Mutations of a minibinder against a META domain-containing protein

The target was a META domain-containing protein, and the sequence used may represent one domain of it.

Target sequence: MLGLWGSKDHRQPWLELLHDGRVVGLDGCNRLFGQWAEAADVDFIALGGTRMFCEGVDDWLSRAATGKLQDDGSMAIFDLKEKELGILAKEGKNS

The binding site lay mainly on the target's β-strands and the loops beside them. The binder was an 83-residue minibinder.

Starting sequence: GPIVETFVIPARDRGEPLVLRVTAVKDDNGNYTVTAERENGEPLPVKVTEKETDLLVTVQLSEDPNHTNTFPIPKELVDEAGQ

The two are predicted to dock like this:
């Protein structure tokens, strides 16, 4: 699960899972930071961030609670109520 | 001047999110100073580790020394605000 998920392109969402258990990222607007742990799924713990407004940006990643690895190697992101929020592709896959 | 950012940290329990005001500045000697406080003005302990492109900032969120949050602040953002 380590490494970059999503895209660091302009206004795109991404998370980077670090080996020390931290996660950092961007929801397209606000910087995100917290912790991650792997059980059956990836759990995002205490995911916080900055509080700015970016018109036209869907900041769905800020609501991330869990991530599930999919067959294609991407990560599906869910909120606390298990609603799917979006998909983050694995950086560097098939480049 | 200094940058001031509002950070929102989810509650460790079912309580309200913790809102922090984080202030970062580069002084005339090139040193970075980062402070953090709750929205009510209560100061929180901060540790700063300077990296190549970022300041790695660790804030202690309660009296429990293991209750921390660590986040990067881009040095470029702080440098430009000081102009």
């Amino acid at each position: 699960m380590l490494g970059l998920w999503g895209s660091k392109d302009h206004r795109q969402p991404w998370l980077e899972l670090l080996h020390d258990g931290r996660v950092v990222g961007l929801d397209g607007c606000n910087r995100l930071f917290g912790q991650w742990a792997e059980a059956a799924d990836v759990d995002f713990i205490a995911l916080g961030g900055t509080r700015m407004f970016c018109e036209g940006v869907d900041d769905w990643l800020s609501r991330a609670a869990t991530g599930k690895l999919q067959d294609d190697g991407s990560m599906a992101i869910f909120d606390l109520k298990e609603k799917e929020l979006g998909i983050l592709a694995k950086e560097g896959k098939n480049s | 001047g200094p940058i001031v950012e509002t950070f929102v940290i989810p509650a460790r329990d079912r309580g309200e999110p913790l809102v922090l005001r984080v202030t970062a500045v580069k002084d005339d000697n090139g040193n970075y100073t980062v402070t953090a406080e709750r929205e009510n003005g209560e100061p929180l302990p901060v540790k700063v580790t300077e990296k190549e492109t970022d300041l790695l900032v660790t804030v202690q969120l309660s009296e429990d020394p293991n209750h921390t949050n660590t986040f990067p602040i881009p040095k470029e953002l702080v440098d430009e605000a000081g102009q």

All structures and outcomes here were computational predictions, with no experimental confirmation. Target residues are labelled as such, and all others belong to the binder.

In the starting design, the binder's first strand ran alongside the target, with backbone hydrogen bonds from T6 to target R51 and from V8 to target G49. F7, I9, N69 and F71 gathered around target F33, and E5 formed a salt bridge with target R31. This design was the first lead, and each mutant was made from the current lead and compared with it.

1. T6D changed a first-strand threonine whose backbone bonded to target R51. The mutation was predicted to make the binder neither tighter nor looser, and the starting design remained the lead. D6 formed a salt bridge with target R51, but the pose shifted, bringing R21 near that same arginine and separating E5 from target R31. The electrostatic gains and losses may have cancelled.

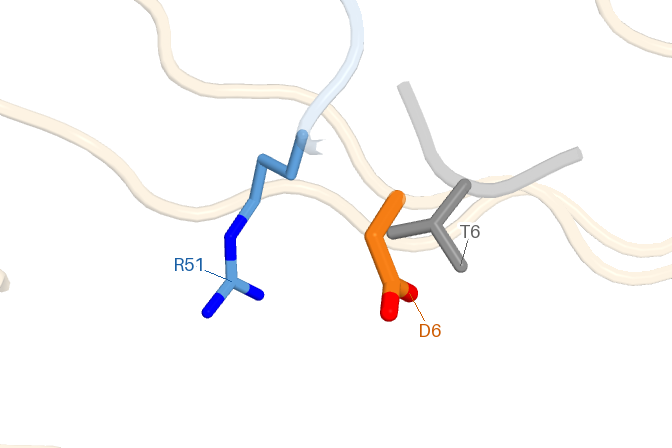
T6D beside target R51, with the old side chain in gray, the new one in orange and the target in blue. These views use one predicted model apiece and draw its polar contacts as dashes; the text counts only contacts that most of the models share.

2. N69Y replaced a sixth-strand asparagine that rested against target F33. In the model, the binder ended up binding about as well as before, so the mutation was set aside. Y69 only grazed target A46. In a shifted pose, I73 and P74 reached target F33, while the E5 salt bridge and the T6 backbone bond disappeared, which suggested a roughly even trade.

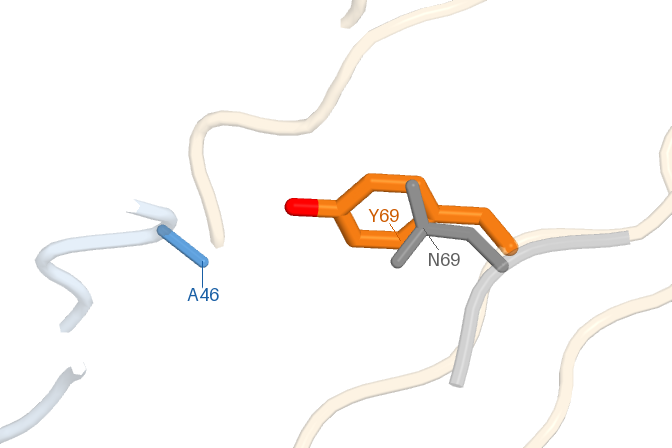
N69Y near target A46, with the old binder laid onto the new pose.

3. V8T altered a first-strand valine that bonded to the backbone of target G49 and lay against target R51. Predicted binding improved, and this mutant became the current lead. T8 kept those contacts and added a hydrogen bond to target R51. Threonine has valine's branched shape but carries a hydroxyl, which probably suited the polar arginine. The pose also moved, bringing P74 onto target F33 and R21 near target R51 while breaking the E5 salt bridge, so the new bond may not have been the whole cause.

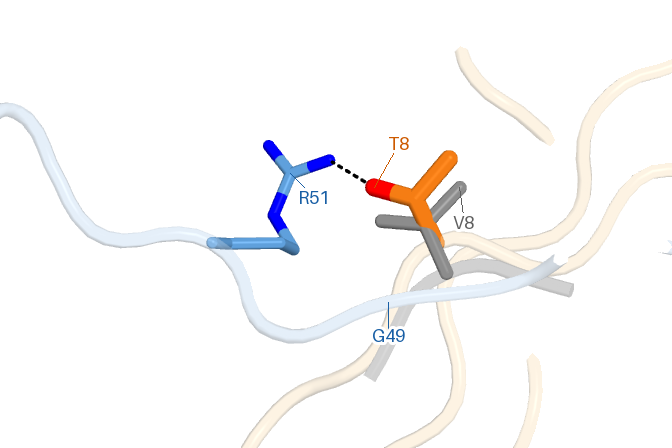
V8T with target G49 and R51.

4. F7Q and E80Y were made together. F7, in the first strand, had nestled against target F33 and T50, and E80, in the helix, had formed a salt bridge with target R31. The mutant was predicted to perform far worse than the current lead and was dropped. It could not be placed reliably on the target, so its contacts were unknown. Losing a central aromatic ring and a charge pair could each have contributed.

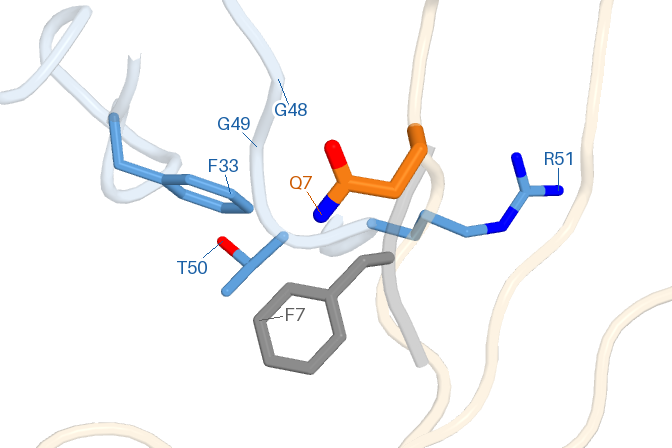
F7Q laid onto the earlier design's pose, with target F33, G48, G49, T50 and R51.

5. F7L alone exchanged the ring lying against target F33 and T50 for a smaller aliphatic side chain. This was predicted to make a looser binder, and F7 was retained. Again no trustworthy pose emerged. Since leucine is also nonpolar, hydrophobicity alone seemed insufficient, and the position probably depended on the size or flat face of phenylalanine.

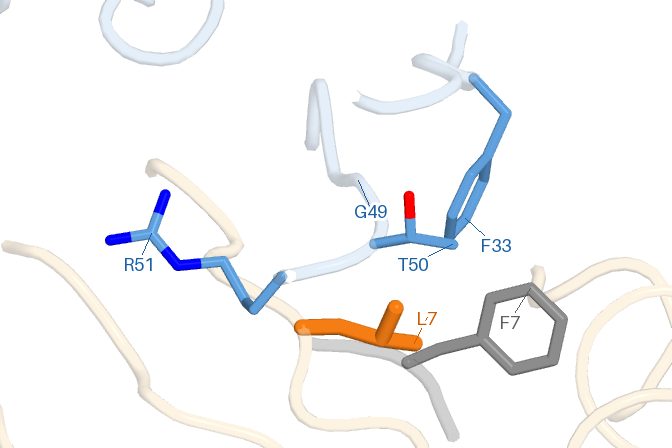
F7L with target F33, G49, T50 and R51.

6. R21F replaced a second-strand arginine that touched target R51, placing like charges close together. The binder ended up with better computed binding, and the mutation was carried forward. F21 still lay against target R51. The likely benefit was relief of repulsion without loss of contact, since an aromatic face can sit comfortably against an arginine.

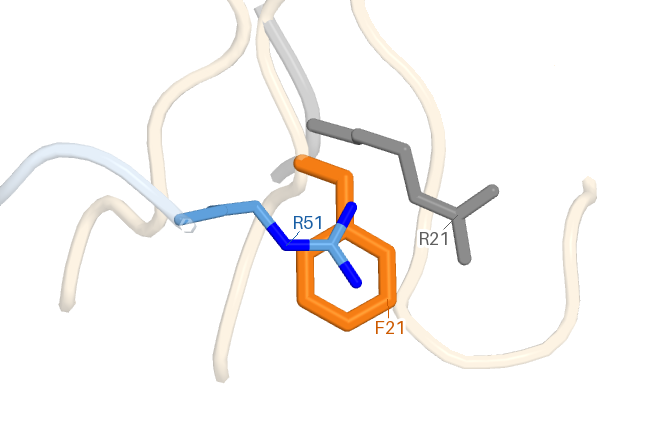
R21F beside target R51.

7. E5Q and T6D changed neighbouring first-strand residues that touched target T50 and R51, respectively. Predicted binding improved greatly, and both mutations entered the current lead. Q5 stayed against target T50, while D6 touched target R51 and formed a backbone hydrogen bond with it. Moving the negative charge toward that arginine may have helped the strand settle. T6D had made little difference in the starting design, but neither mutation was tested alone in this background, so neither could take the credit.

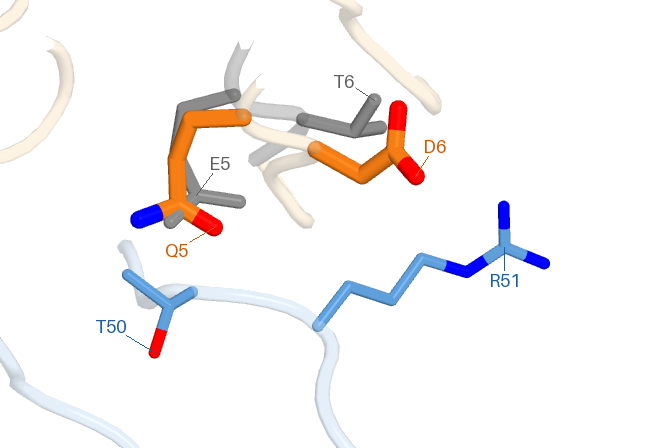
T6D and E5Q with target T50 and R51.

8. E80A removed the helix glutamate that paired with target R31. The mutant was modelled as performing on par with the current lead, which stayed unchanged. A80 made no lasting contact with the target. The salt bridge therefore appeared dispensable here, perhaps because pairing charges gains little when water already solvates them well. This also pointed to F7Q as the likelier problem in mutant 4, although tyrosine at position 80 was never tested alone.

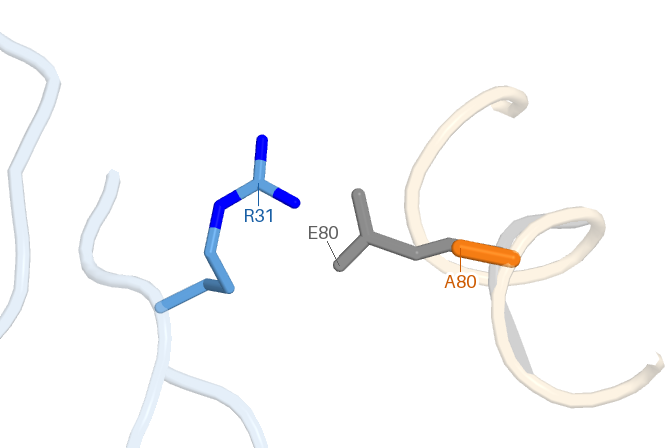
E80A near target R31.

9. P10Y, F21Q and E80Q were combined. P10, in the first strand, had covered target A46, L47 and G48, F21 had leaned on target R51, and E80 had paired with target R31. The set was predicted to loosen binding and was not kept. Y10 bonded to the backbone of target L47 and reached target S62 and R63, Q21 hydrogen-bonded to target R51, and Q80 scarcely met target R31. D6 traded its backbone bond to target R51 for a salt bridge. Given the tolerance for E80A, positions 10 and 21 were the likelier sources of the loss, but the contacts did not explain it.

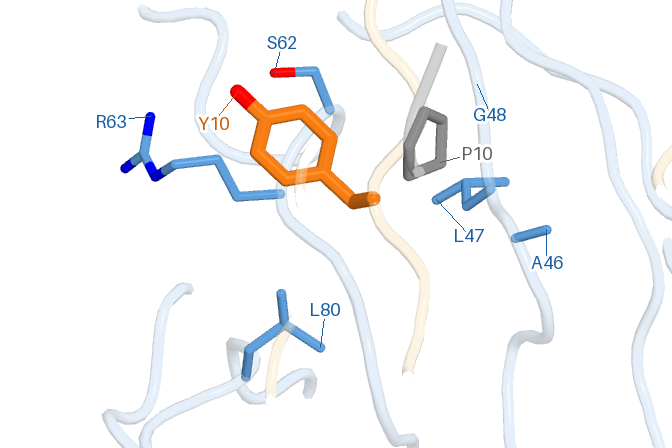
P10Y with target A46, L47, G48, S62, R63 and L80.

10. P10R, E76W and L77V changed the proline lying over target A46, L47 and G48, along with two helix residues. E76 had only brushed target R31, whereas L77 had contacted target R31 and F33. The binder ended up binding better in the prediction, and all three mutations joined the current lead. R10 formed a backbone hydrogen bond with target L47 and lay along target R63, W76 settled against target R31, and V77 kept the contact with target F33. D6 lost its hold on target R51. Replacing proline frees a backbone NH, which probably extended the strand pairing, and tryptophan offers arginine a broad surface. The individual contributions were not separated.

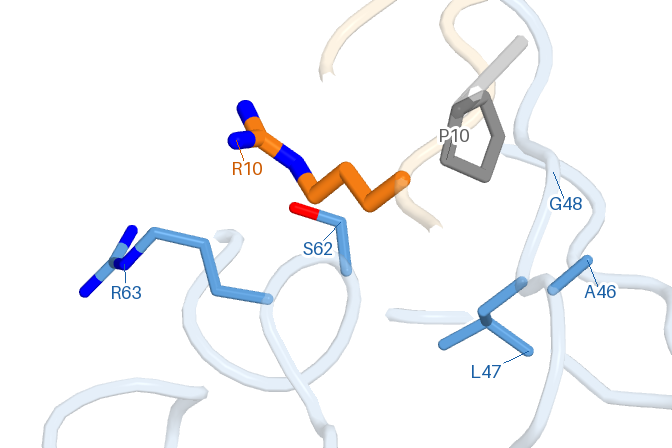
P10R with target A46, L47, G48, S62 and R63.

11. D6S and P74L were paired. D6 by now only skimmed target G49, T50 and R51, while P74, in the sixth strand, sat against target F33. Computed binding deteriorated, and the lead was retained. S6 was just as marginal at the interface and L74 still touched target F33, but T8 no longer rested on target R51, nor P72 on target R22. Losing either the negative charge or the rigidity of proline could have been responsible.

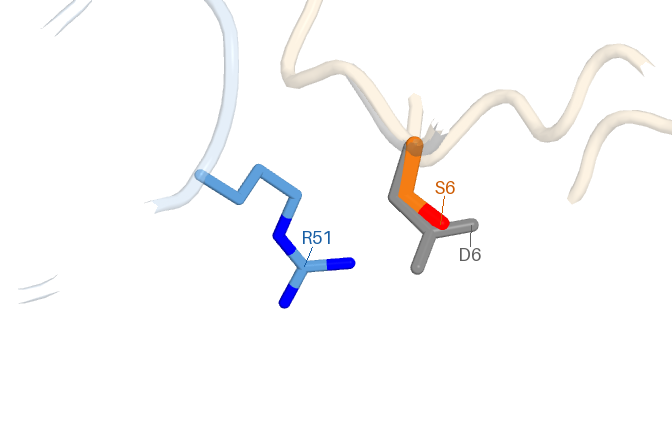
D6S beside target R51.

12. P74M changed only the proline next to target F33. The mutant was predicted to perform far worse than the current lead and was discarded. M74 touched both target V24 and F33, although nearby P72 again parted from target R22. The contacts alone did not account for so large a loss. Proline may have held the backbone just before the helix in a shape that a flexible residue could not maintain.

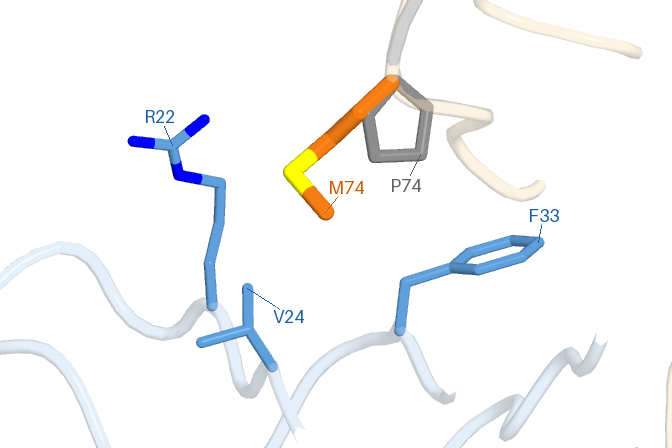
P74M with target R22, V24 and F33.

13. R10S shortened the residue that bonded to the backbone of target L47 and lay along target R63. The expected result was a looser binder, so R10 stayed. S10 preserved the backbone bond but did not reach target R63, and T8 lost its packing against target R51. The arginine side chain thus seemed to contribute something beyond an available backbone NH, plausibly its reach to the target's helix.

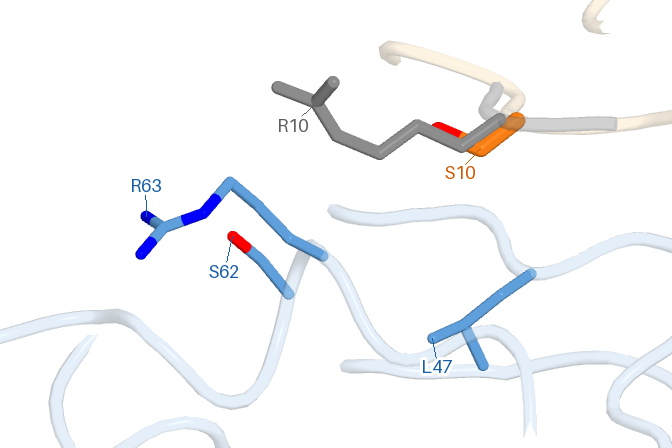
R10S with target L47, S62 and R63.

14. T8Y and F21D altered residues that both rested on target R51, with T8 also bonded to the backbone of target G49. The binder ended up with about the same predicted binding, and the lead did not change. Y8 kept the backbone bond and spread over target G48, G49 and R51, while D21 formed a salt bridge with target R51. Meanwhile F7 withdrew from target G49 and T50, which may have offset the new interactions.

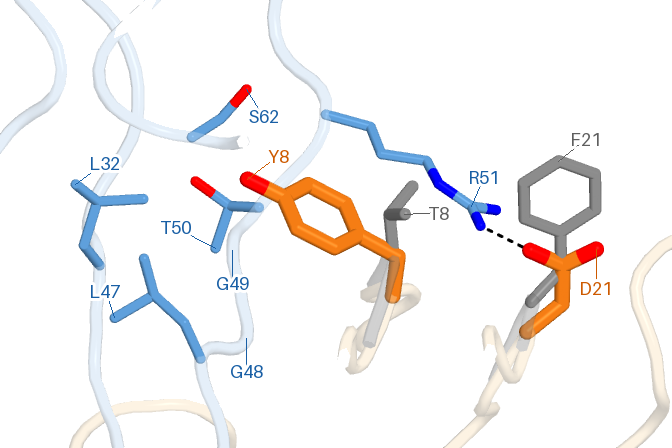
T8Y and F21D with target L32, L47, G48, G49, T50, R51 and S62.

15. R10S, W76K and V77L were made together. R10 had engaged target L47 and R63, W76 had lain on target R31, and V77 had touched target F33. Modelled binding deteriorated, and none of the three was kept. S10 retained only the backbone bond, K76 found no stable partner, and L77 touched target R31 and F33. Lysine was plausibly a poor neighbour for target R31, but R10S alone had caused a similar decline, so any cost of the helix mutations remained uncertain.

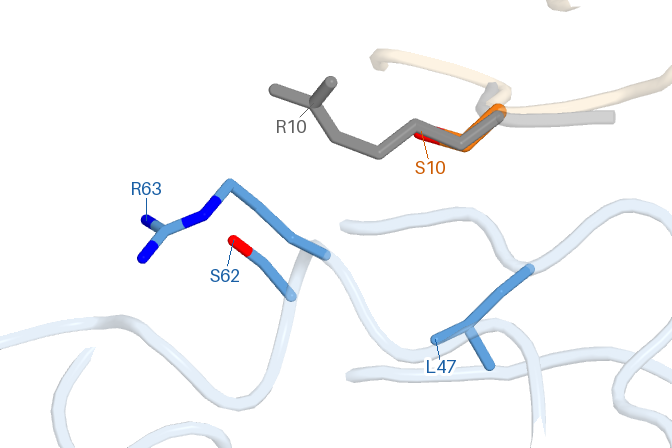
R10S in the triple mutant, with target L47, S62 and R63.

16. T8S, F21D and V77L changed the threonine and phenylalanine beside target R51 and the valine against target F33. The mutant performed worse than the current lead in the prediction and was set aside. S8 kept its backbone bond to target G49 but lost contact with target R51. D21 formed a salt bridge with that arginine, and L77 reached target R31, F33 and T50. Since F21D had been tolerated alongside Y8, serine may have offered too little bulk, though no mutant isolated its effect.

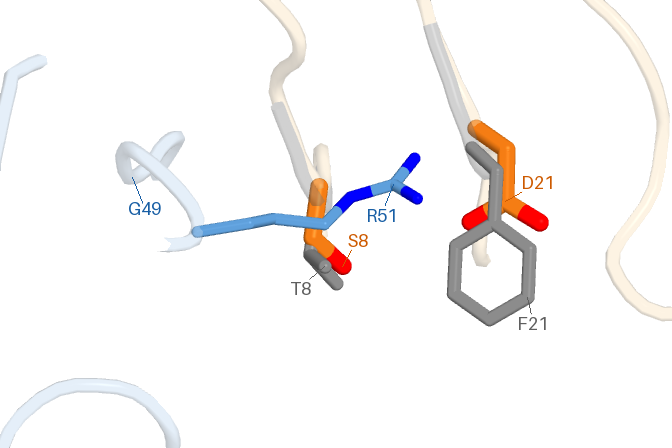
T8S and F21D with target G49 and R51.

17. F21Y added a hydroxyl to the ring lying against target R51. It was predicted to leave the binder neither tighter nor looser, and F21 was kept. Y21 made the same contact, although T8 eased away from target R51. The shared aromatic ring probably did the work, with no evident benefit from the hydroxyl.

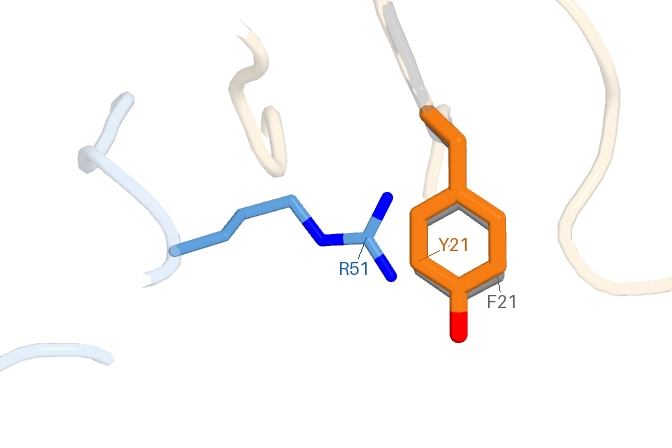
F21Y beside target R51.

18. D54N, P74A and E80Q were combined. D54, in the fifth strand, had formed a salt bridge with target R22, P74 had sat against target F33, and E80 had paired with target R31. The binder ended up with far worse predicted binding, and the lead stood. Neither N54 nor A74 held a persistent target contact, Q80 hardly reached target R31, and R12 lost its hydrogen bond to the backbone of target A65. The earlier mutants made P74A a stronger suspect than E80Q, but the loss of the D54 salt bridge could also have mattered.

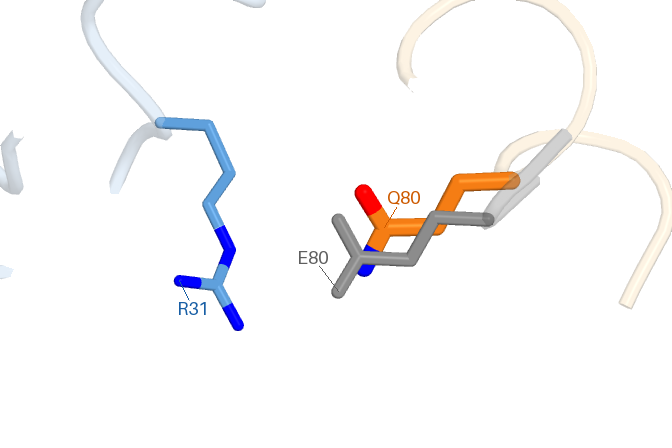
E80Q near target R31.

The best design overall was mutant 10, which carried E5Q, T6D, V8T, P10R, R21F, E76W and L77V. It was predicted to bind far better than the starting design, and its interface was modelled with confidence.

Final sequence: GPIVQDFTIRARDRGEPLVLFVTAVKDDNGNYTVTAERENGEPLPVKVTEKETDLLVTVQLSEDPNHTNTFPIPKWVVDEAGQ

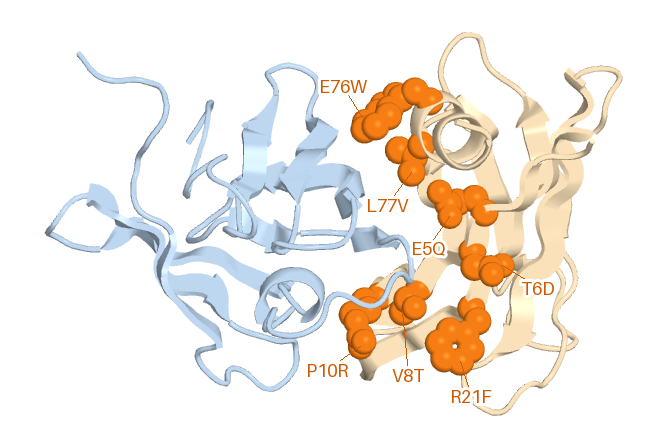
The final complex, with the target in pale blue, the binder in pale orange and the side chains that differ from the start as orange spheres.

Taken together, the predictions favored a binder whose first strand paired with the target's backbone, through position 8 to target G49 and position 10 to target L47. Threonine was preferred to valine at position 8, and arginine, which reached target R63, was preferred to serine at position 10. R12 extended this edge by bonding to the backbone of target F44 and A65, though it was never varied. Beside the strand, target F33 was surrounded by the nonpolar side chains of F7, I9, I73, P74 and V77, with the clearest evidence for phenylalanine at position 7 and proline at position 74.

Around the target's arginines, the predictions favored aromatic, hydrogen-bonding or acidic partners. Phenylalanine or tyrosine at position 21 suited target R51, and Q5 and D6 were favored as a pair nearby. W76 against target R31 and D54 against target R22 belonged to the best design but were not tested alone, while the E80 salt bridge appeared optional. The changes to avoid were a positive charge at position 21, loss of the ring at position 7, a side chain as short as serine at position 10, and replacement of P74, even by a residue that touched more of the target.